# Pairing a Nanobody with a Greasy, Basic Surface

How does a small protein hold a surface that is greasy in one place and bristling with positive charge in the next? That was the problem posed by our target, the protein component of ribonuclease P from Bacteroidota. The enzyme it belongs to trims transfer RNA precursors, and a protein that works with RNA is often rich in lysine and arginine, as this one is. Oily side chains want oily partners, while the lysines and arginines want negative charge or hydrogen bonds.

The binder was a nanobody, whose three loops (CDR1 to CDR3) do most of the touching. Everything here, structures and outcomes alike, came out of a computer model; nobody has tested any of it at the bench.

Target sequence: MWIEKTIPIKMNKVSTLNRLKGKELIDALFRKGTVRRSKHLLLKVLEAKESETVLYVGVSVPKRNFKRAVDRNKIKRQLRIALKNAEENIPFSGACMLIYTGRKHPLTSELVEGVKELFGQSNSVD

Starting nanobody, our first template: QVQLVESGGGLVQAGGSLRLSCAASGSIEDFYLIGWYRQAPGKQRELVAAIFADDDTIYADSVKGRFTLSRDNAKNTVYLQMNSLKPEDTAVYYCNVWYYRNYWGQGTQVTVSS

Co-folded model of the target and the binder:
């Protein structure tokens, strides 16, 4: 049987996930979203139940741990690469904020592993 | 546990200025999001301004150019400078931080008379 069609929605585009912007979505994320943690990463998640194609993503590197903007921007780029490499493991759409909580410059491979771990967790919250 | 205490509210004529302060019991460098919200009578609470841990900021469109959010890490205090105030800015203003959960201040009343 020769079937070429049948892409699950999460497989269609490898574009950078849409950038998280706007006060309403950020407010909703931080009011209603849930938290997931791994060794050096924190993920705040607001799942959209009806949209299955777009995840709005923000990345953040605290100034407390990296005073120079050059260093923060490099790590932010690595976080975005890690999200792209883990894209097939993203089980939901909606909004999220990925925060690097480490104090040392990470390897991108470490970030990929951490991001996959975060997306594999359940949304149990109290 | 984070405690937040707002101050600086009051009555001001349209066109005037106020500076709100929010003193935190812990280091504000630890918080992942710090923001100001407001709630006018009969309306839902809305985000006015927020600052992220990397110092990136966002503002509601209605206050851009008039309100400035800043922080003093040494004093663990966040400020909202409100200029060119309008009657529409009348509300209770709340300080908020997110650090694994949301923490709120008690609120401070701002009343702008015409």
């Amino acid at each position: 049987m020769w079937i070429e069609k049948t892409i699950p929605i999460k497989m269609n585009k490898v574009s950078t996930l849409n950038r998280l912007k706007g006060k309403e979505l950020i407010d909703a994320l931080f009011r209603k979203g849930t938290v997931r943690r791994s060794k050096h990463l924190l993920l705040k998640v607001l799942e959209a139940k009806e949209s299955e194609t777009v995840l709005y993503v923000g990345v953040s590197v605290p100034k407390r741990n990296f005073k120079r903007a050059v260093d923060r921007n490099k790590i932010k780029r690595q976080l975005r690469i890690a999200l792209k490499n883990a894209e097939e493991n993203i089980p939901f759409s909606g909004a999220c904020m990925l925060i690097y909580t480490g104090r040392k410059h990470p390897l991108t491979s470490e970030l990929v592993e951490g991001v996959k771990e975060l997306f594999g967790q359940s949304n149990s919250v109290d | 546990q984070v405690q937040l205490v707002e101050s600086g509210g009051g009555l001001v004529q349209a066109g005037g200025s106020l500076r709100l302060s929010c003193a935190a019991s812990g280091s504000i460098e630890d918080f992942y999001l710090i923001g100001w919200y407001r709630q006018a009578p009969g309306k839902q609470r809305e985000l006015v301004a927020a600052i992220f841990a990397d110092d990136d900021t966002i503002y509601a469109d209605s206050v851009k150019g008039r309100f400035t959010l800043s922080r003093d890490n040494a004093k663990n205090t966040v400020y909202l400078q409100m200029n060119s105030l309008k009657p529409e800015d009348t509300a209770v203003y709340y300080c908020n931080v997110w650090y694994y959960r949301n923490y709120w201040g008690q609120g401070t009343q701002v009343t702008v008379s015409s």

Numbering simply runs along each chain. At each step, swaps were made on the template, the best design so far.

## Step 1: Y100Q

Y100, in the binder's CDR3, lay against R37 and L42 of the target. The swap put a glutamine there, polar but neutral and without a ring. Predicted binding was much weaker, and the template stayed as it was. The model could not settle on a placement for Q100, so there were no new contacts to read. Losing the aromatic surface beside L42 was a likely cost.

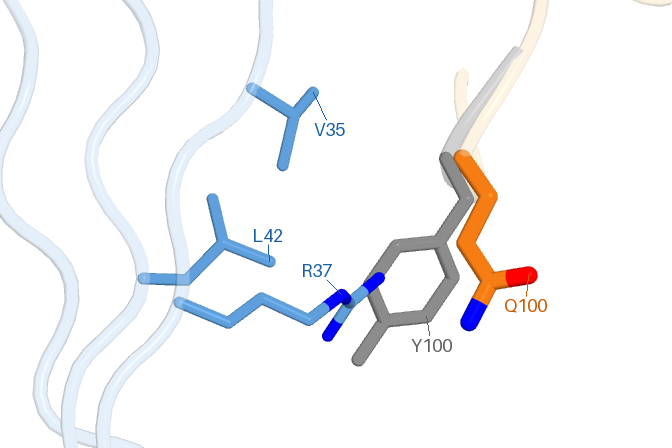
Close-up of Y100Q with target residues V35, R37 and L42; the old side chain is gray, the new one orange and the target blue. Only one of the repeated predictions is pictured each time, with dashes for its possible hydrogen bonds; the text counts only contacts that most of the models share.

## Step 2: W98Y

W98, also in CDR3, covered four target residues: F30, V35, L42 and the chain of K44. The swap kept an aromatic ring but a smaller one. Predicted binding came out weaker, so W98 stayed. Y98 still reached F30 and K44 but lost V35 and L42, perhaps because the smaller side chain could not span the whole patch.

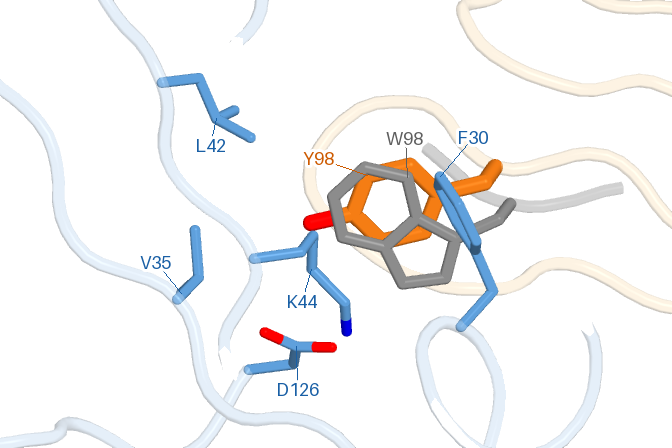
Close-up of W98Y with target residues F30, V35, L42 and K44.

## Step 3: F52L

F52 in CDR2 sat among I26, F30 and M97, an entirely oily set of target neighbors. Leucine is oily too, but smaller and not aromatic. The model predicted stronger binding, and L52 entered the template. Yet the contacts shrank: L52 met only F30, and the binder's L47 let go of K23. The contacts do not explain this gain.

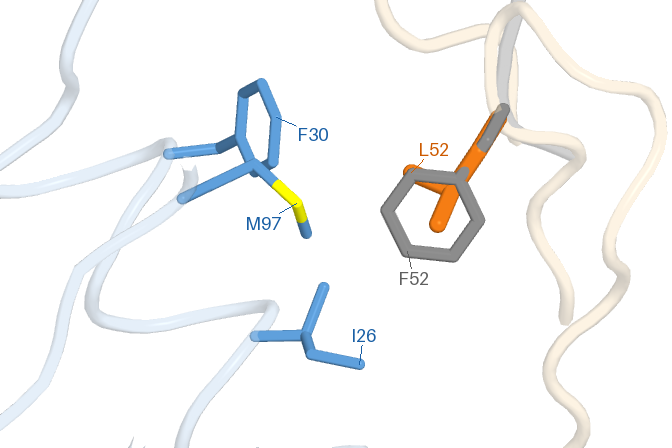
Close-up of F52L with target residues I26, F30 and M97.

## Step 4: Y32Q + L52G

Y32, in CDR1, touched L42, P62 and I99, while L52 touched F30. One swap replaced an aromatic ring with a polar amide; the other removed a side chain altogether. Predicted binding was far weaker, and the template was kept. Neither new residue had a trustworthy placement. Together the swaps stripped oily surface from two sites, a plausible cause, but their separate shares are unknown.

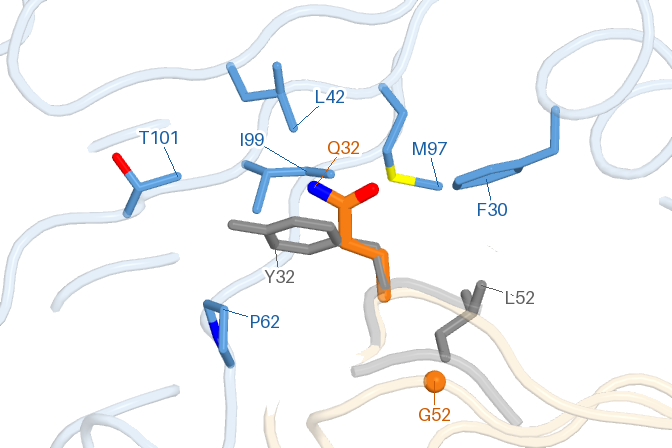
Close-up of Y32Q and L52G, laid onto the earlier design's pose, with target residues F30, L42, P62 and I99.

## Step 5: L52F + D54E

L52 still rested on F30, and D54, two places along CDR2, made a salt bridge with K76. This step restored phenylalanine at 52 and lengthened the acid at 54 by one carbon. Predicted binding was stronger, and both swaps joined the template.

F52 now met I26 and M97. E54 kept the salt bridge with K76, hydrogen-bonded to S60 and to the backbone of V61, and lay along S60, V61 and K63. Some contacts were lost, including the salt bridge between E29 and K67.

Here the history helps. With F52 back, this design was the starting nanobody plus D54E alone, and it outranked a template that had itself outranked the start. That points to E54 as helpful alongside F52, probably because the longer acid reached more partners.

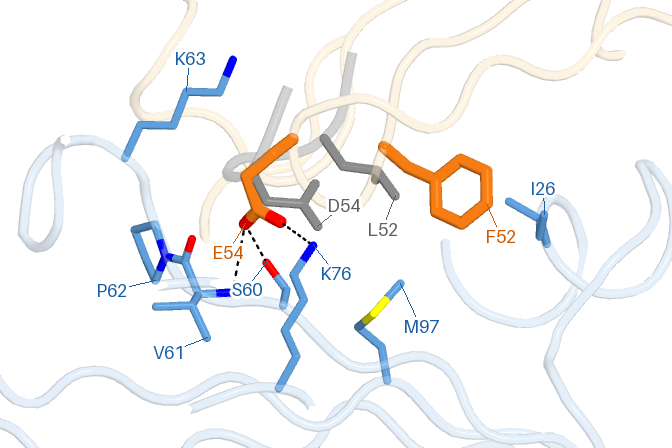
Close-up of L52F and D54E with target residues I26, S60, V61, P62, K63, K76 and M97.

## Step 6: I58R + W98L

I58, at the end of CDR2, touched I26, and W98 still covered F30, V35, L42 and K44. The swaps put a positive charge at 58 and a smaller, non-aromatic side chain at 98. The prediction was much weaker binding, and neither was carried forward. No reliable placement emerged for R58 or L98. Adding positive charge to a basic surface while shrinking the tryptophan may have hurt on both counts, but this step could not divide the blame.

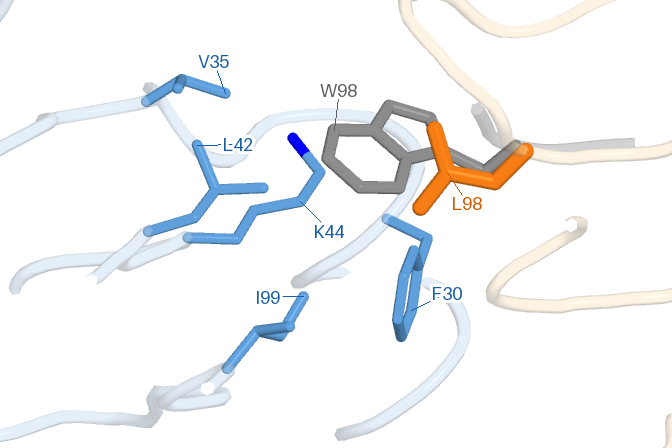
Close-up of W98L, laid onto the earlier design's pose, with target residues F30, V35, L42, K44 and I99.

## Step 7: D30V

D30 in CDR1 formed a salt bridge with R64. Valine is oily and uncharged. Predicted binding dropped steeply, and D30 stayed in the template. V30 still leaned on R64, but the charge pairing was gone, the likeliest single reason. E54 also lost its links to S60 and K76, while D55 gained a salt bridge with R72 that evidently did not compensate.

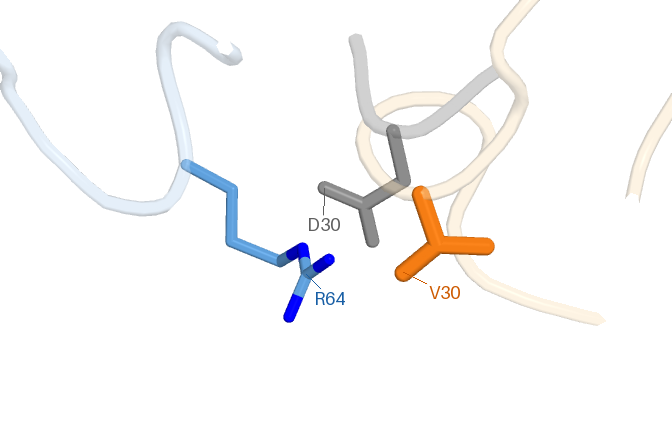
Close-up of D30V with target residue R64.

## Step 8: W98S

W98 was swapped again, this time for a small, polar serine, with the same four contacts at stake: F30, V35, L42 and K44. Binding was predicted to be far weaker, and the tryptophan remained. S98 touched F30 and hydrogen-bonded to K44. Neighboring Y99 picked up L42 and a backbone hydrogen bond to K44, but that did not rescue the design. Serine probably offered too little oily surface.

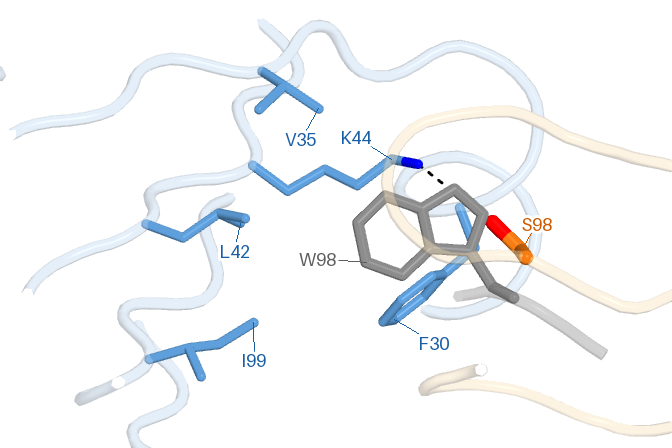
Close-up of W98S with target residues F30, V35, L42, K44 and I99.

## Step 9: Y32F + E54Y

Y32 touched L42, P62 and I99; E54 held S60, the V61 backbone and K76. The first swap removed only a hydroxyl, while the second exchanged an acid for a neutral ring. Predicted binding was much weaker, so the template did not change. F32 kept only I99, and Y54 met V61 and P62. D55 took up a salt bridge with K76, but E54's own was lost. That loss of charge may have mattered, though two swaps were in play.

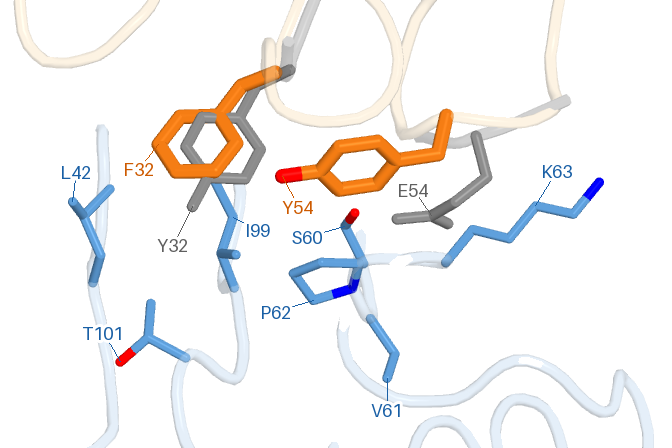
Close-up of Y32F and E54Y with target residues L42, S60, V61, P62, K63 and I99.

## Step 10: L33F

L33, in CDR1, rested on F30. The swap offered that ring another ring. Predicted binding was stronger, and F33 entered the template. F33 still touched F30, and three binder residues, Y37, N96 and N102, gained hydrogen bonds to R31. A larger aromatic side chain suited F30, we infer, although the contacts cannot say how much the new bonds contributed.

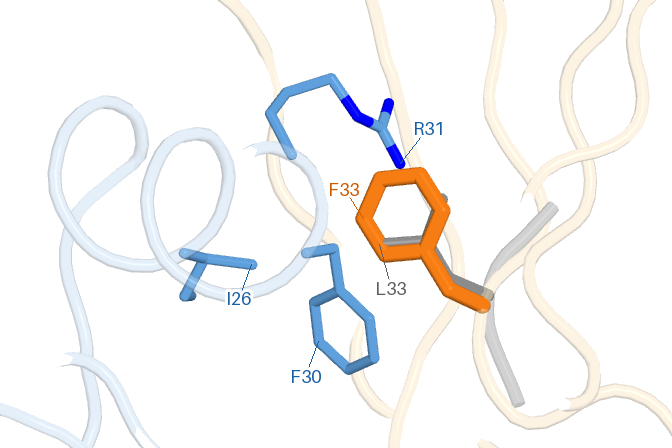
Close-up of L33F with target residues I26, F30 and R31.

## Step 11: E54Y + W98F

E54 still held S60, V61 and K76, and W98 its usual four. Tyrosine returned at 54, now joined by phenylalanine at 98. Predicted binding fell heavily, and both swaps were dropped. F98 kept contact with F30, V35, L42 and K44, whereas Y54 only grazed V61 and K63. The contacts put more suspicion on the lost acid, but they do not clear F98.

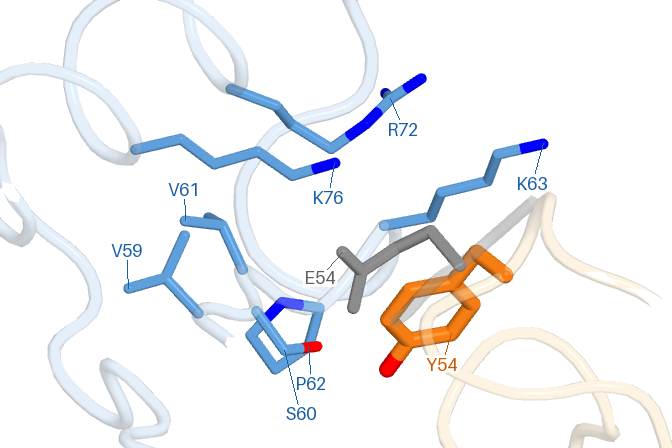
Close-up of E54Y with target residues S60, V61, P62, K63 and K76.

## Step 12: Y32F

This step tried Y32F alone. In the template, Y32 touched L42 and I99. Predicted binding was essentially unchanged, and Y32 was retained. F32 met the same two residues, although N102 lost its hydrogen bond to the F30 backbone. The ring seemed to do the work here, with the hydroxyl largely spare.

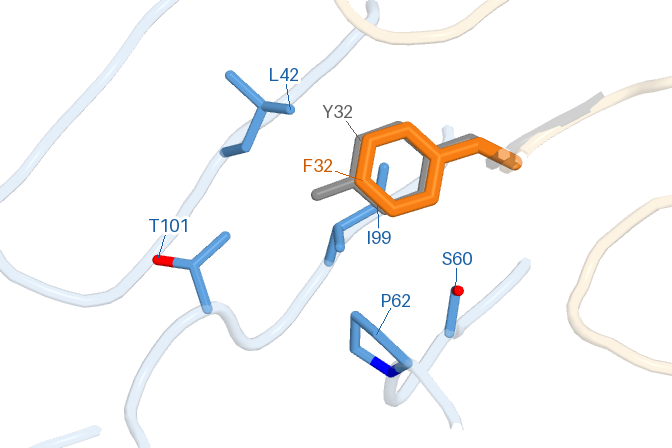
Close-up of Y32F with target residues L42, S60, P62 and I99.

## Step 13: Y59F + Y100E

Y59 lightly brushed K23, while Y100 lay on R37 and L42. The swaps removed a hydroxyl at 59 and introduced an acid at 100. The model saw no real difference in binding, and the template stood. F59 remained a light touch. E100 made a salt bridge with R37 and kept L42, so its charge may have made up for the lost ring, something neutral Q100 could not do.

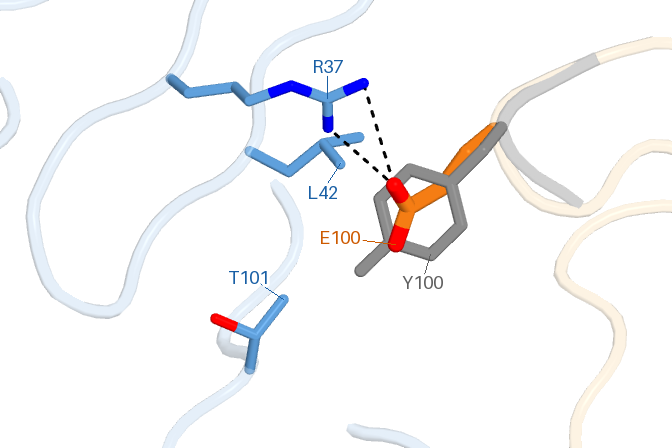
Close-up of Y100E with target residues R37 and L42.

## Step 14: A53P

A53, in CDR2, made a hydrogen bond to K76 through its own backbone. Proline brings a rigid ring into the chain. Predicted binding was far weaker, and alanine stayed. P53 made only slight contact with S60, the bond to K76 vanished, and neighboring E54 lost its hold on V61 and K63. Proline's stiffness probably disturbed the loop that presents E54.

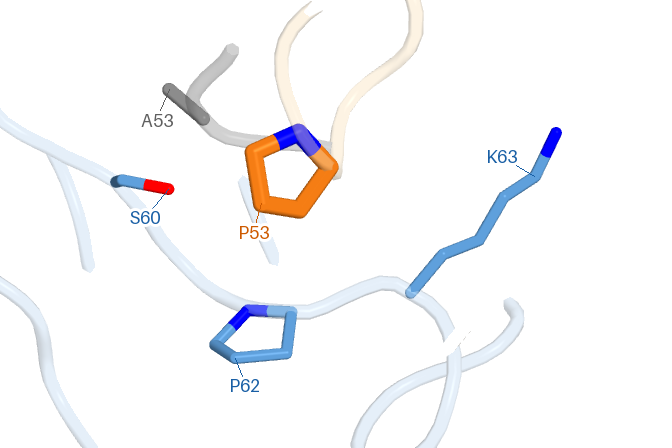
Close-up of A53P, with the old binder laid onto the new pose, and target residues S60, P62 and K63.

## Step 15: E29I

E29, in CDR1, made only passing contact with R64 and K67. Isoleucine traded its charge for an oily branch. Predicted binding held level, and the template kept E29. I29 lay against K63 and R64. Little was lost, presumably because the acid had been doing little.

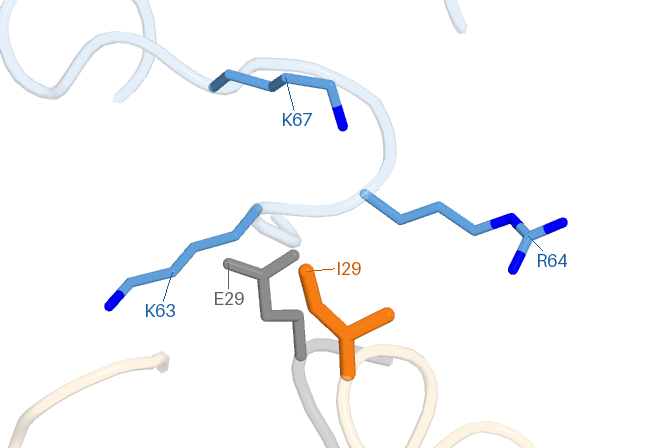
Close-up of E29I with target residues K63, R64 and K67.

## Step 16: Y59R + N102T

Y59 grazed K23, and N102, in CDR3, hydrogen-bonded to R31 and to the F30 backbone. The swaps were a positive charge at 59 and a smaller polar residue at 102. Predicted binding was about the same, and neither was adopted. R59 found no lasting partner, and T102 merely skimmed F30. N102's hydrogen bonds may therefore have been worth little, unless one swap masked the other.

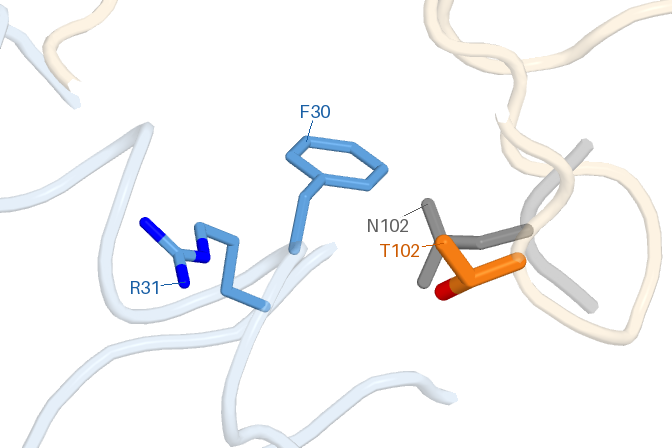
Close-up of N102T with target residues F30 and R31.

## Step 17: F33D + F52L

F33 sat on F30; F52 sat on I26 and M97. An acid replaced the first and leucine the second. Predicted binding was much weaker, and the template survived intact. The nanobody had moved to a different pose, with D33 in salt bridges to R77 and R80 and L52 against N73. Placing a charge where F30 wanted an oily partner may have favored the shift, but the two effects cannot be separated.

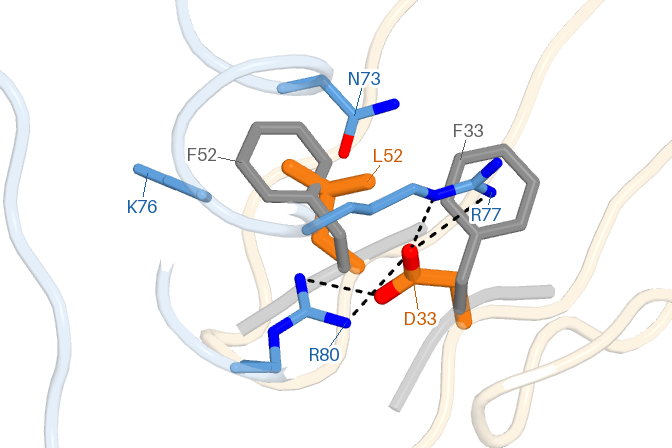
Close-up of F33D and F52L, with the old binder laid onto the new pose, and target residues N73, K76, R77 and R80.

## Step 18: D55Y

D55, in CDR2, formed a salt bridge with K63. Tyrosine is larger and carries no charge. Predicted binding was weaker, and D55 stayed. Y55 found no stable partner on the target, and E54 lost S60. The missing negative charge was the simplest explanation.

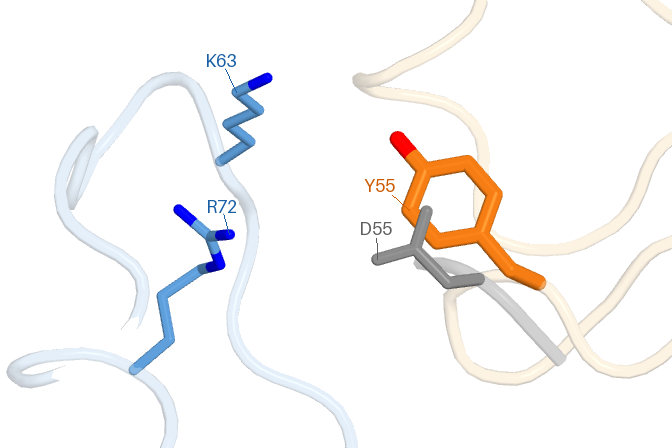
Close-up of D55Y with target residues K63 and R72.

## The design that remained

The best design was the starting nanobody with two lasting changes, L33F and D54E. Its predicted binding was far stronger than the start's.

Final nanobody: QVQLVESGGGLVQAGGSLRLSCAASGSIEDFYFIGWYRQAPGKQRELVAAIFAEDDTIYADSVKGRFTLSRDNAKNTVYLQMNSLKPEDTAVYYCNVWYYRNYWGQGTQVTVSS

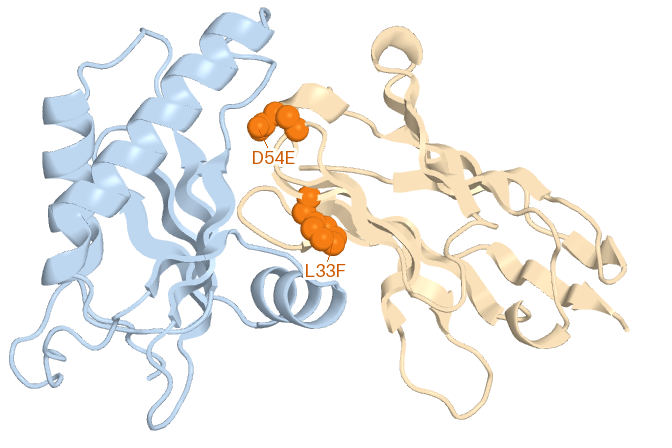
The whole final complex, with the target pale blue, the binder pale orange and the side chains that differ from the start as orange spheres.

## What this target wants from a binder

The predictions favored a greasy center with acids around it. W98 was the clearest anchor: tyrosine and serine each weakened predicted binding on their own, and leucine and phenylalanine appeared only in weaker pairs. Next to it, F33 improved on leucine against F30. Position 32 seemed to need a ring but not a hydroxyl. Position 52 suited an oily side chain, but the choice between leucine and phenylalanine appeared to depend on its surroundings.

Around that center, the lysines and arginines called for negative charge: D30 for R64, D55 for K63, and E54 for K76, with S60 and V61 within its reach. At position 100, tyrosine worked, and glutamate seemed to work as well, though it was tried only alongside Y59F.

The things to avoid were neutral replacements for those acids, a shrunken side chain at 98, and proline at 53. Arginine at 58 looked unwise beside I26 and K23, but it was tested only together with W98L. Positions 29, 59 and 102 appeared forgiving, the last two only in paired swaps, so they offer room for changes made for other reasons.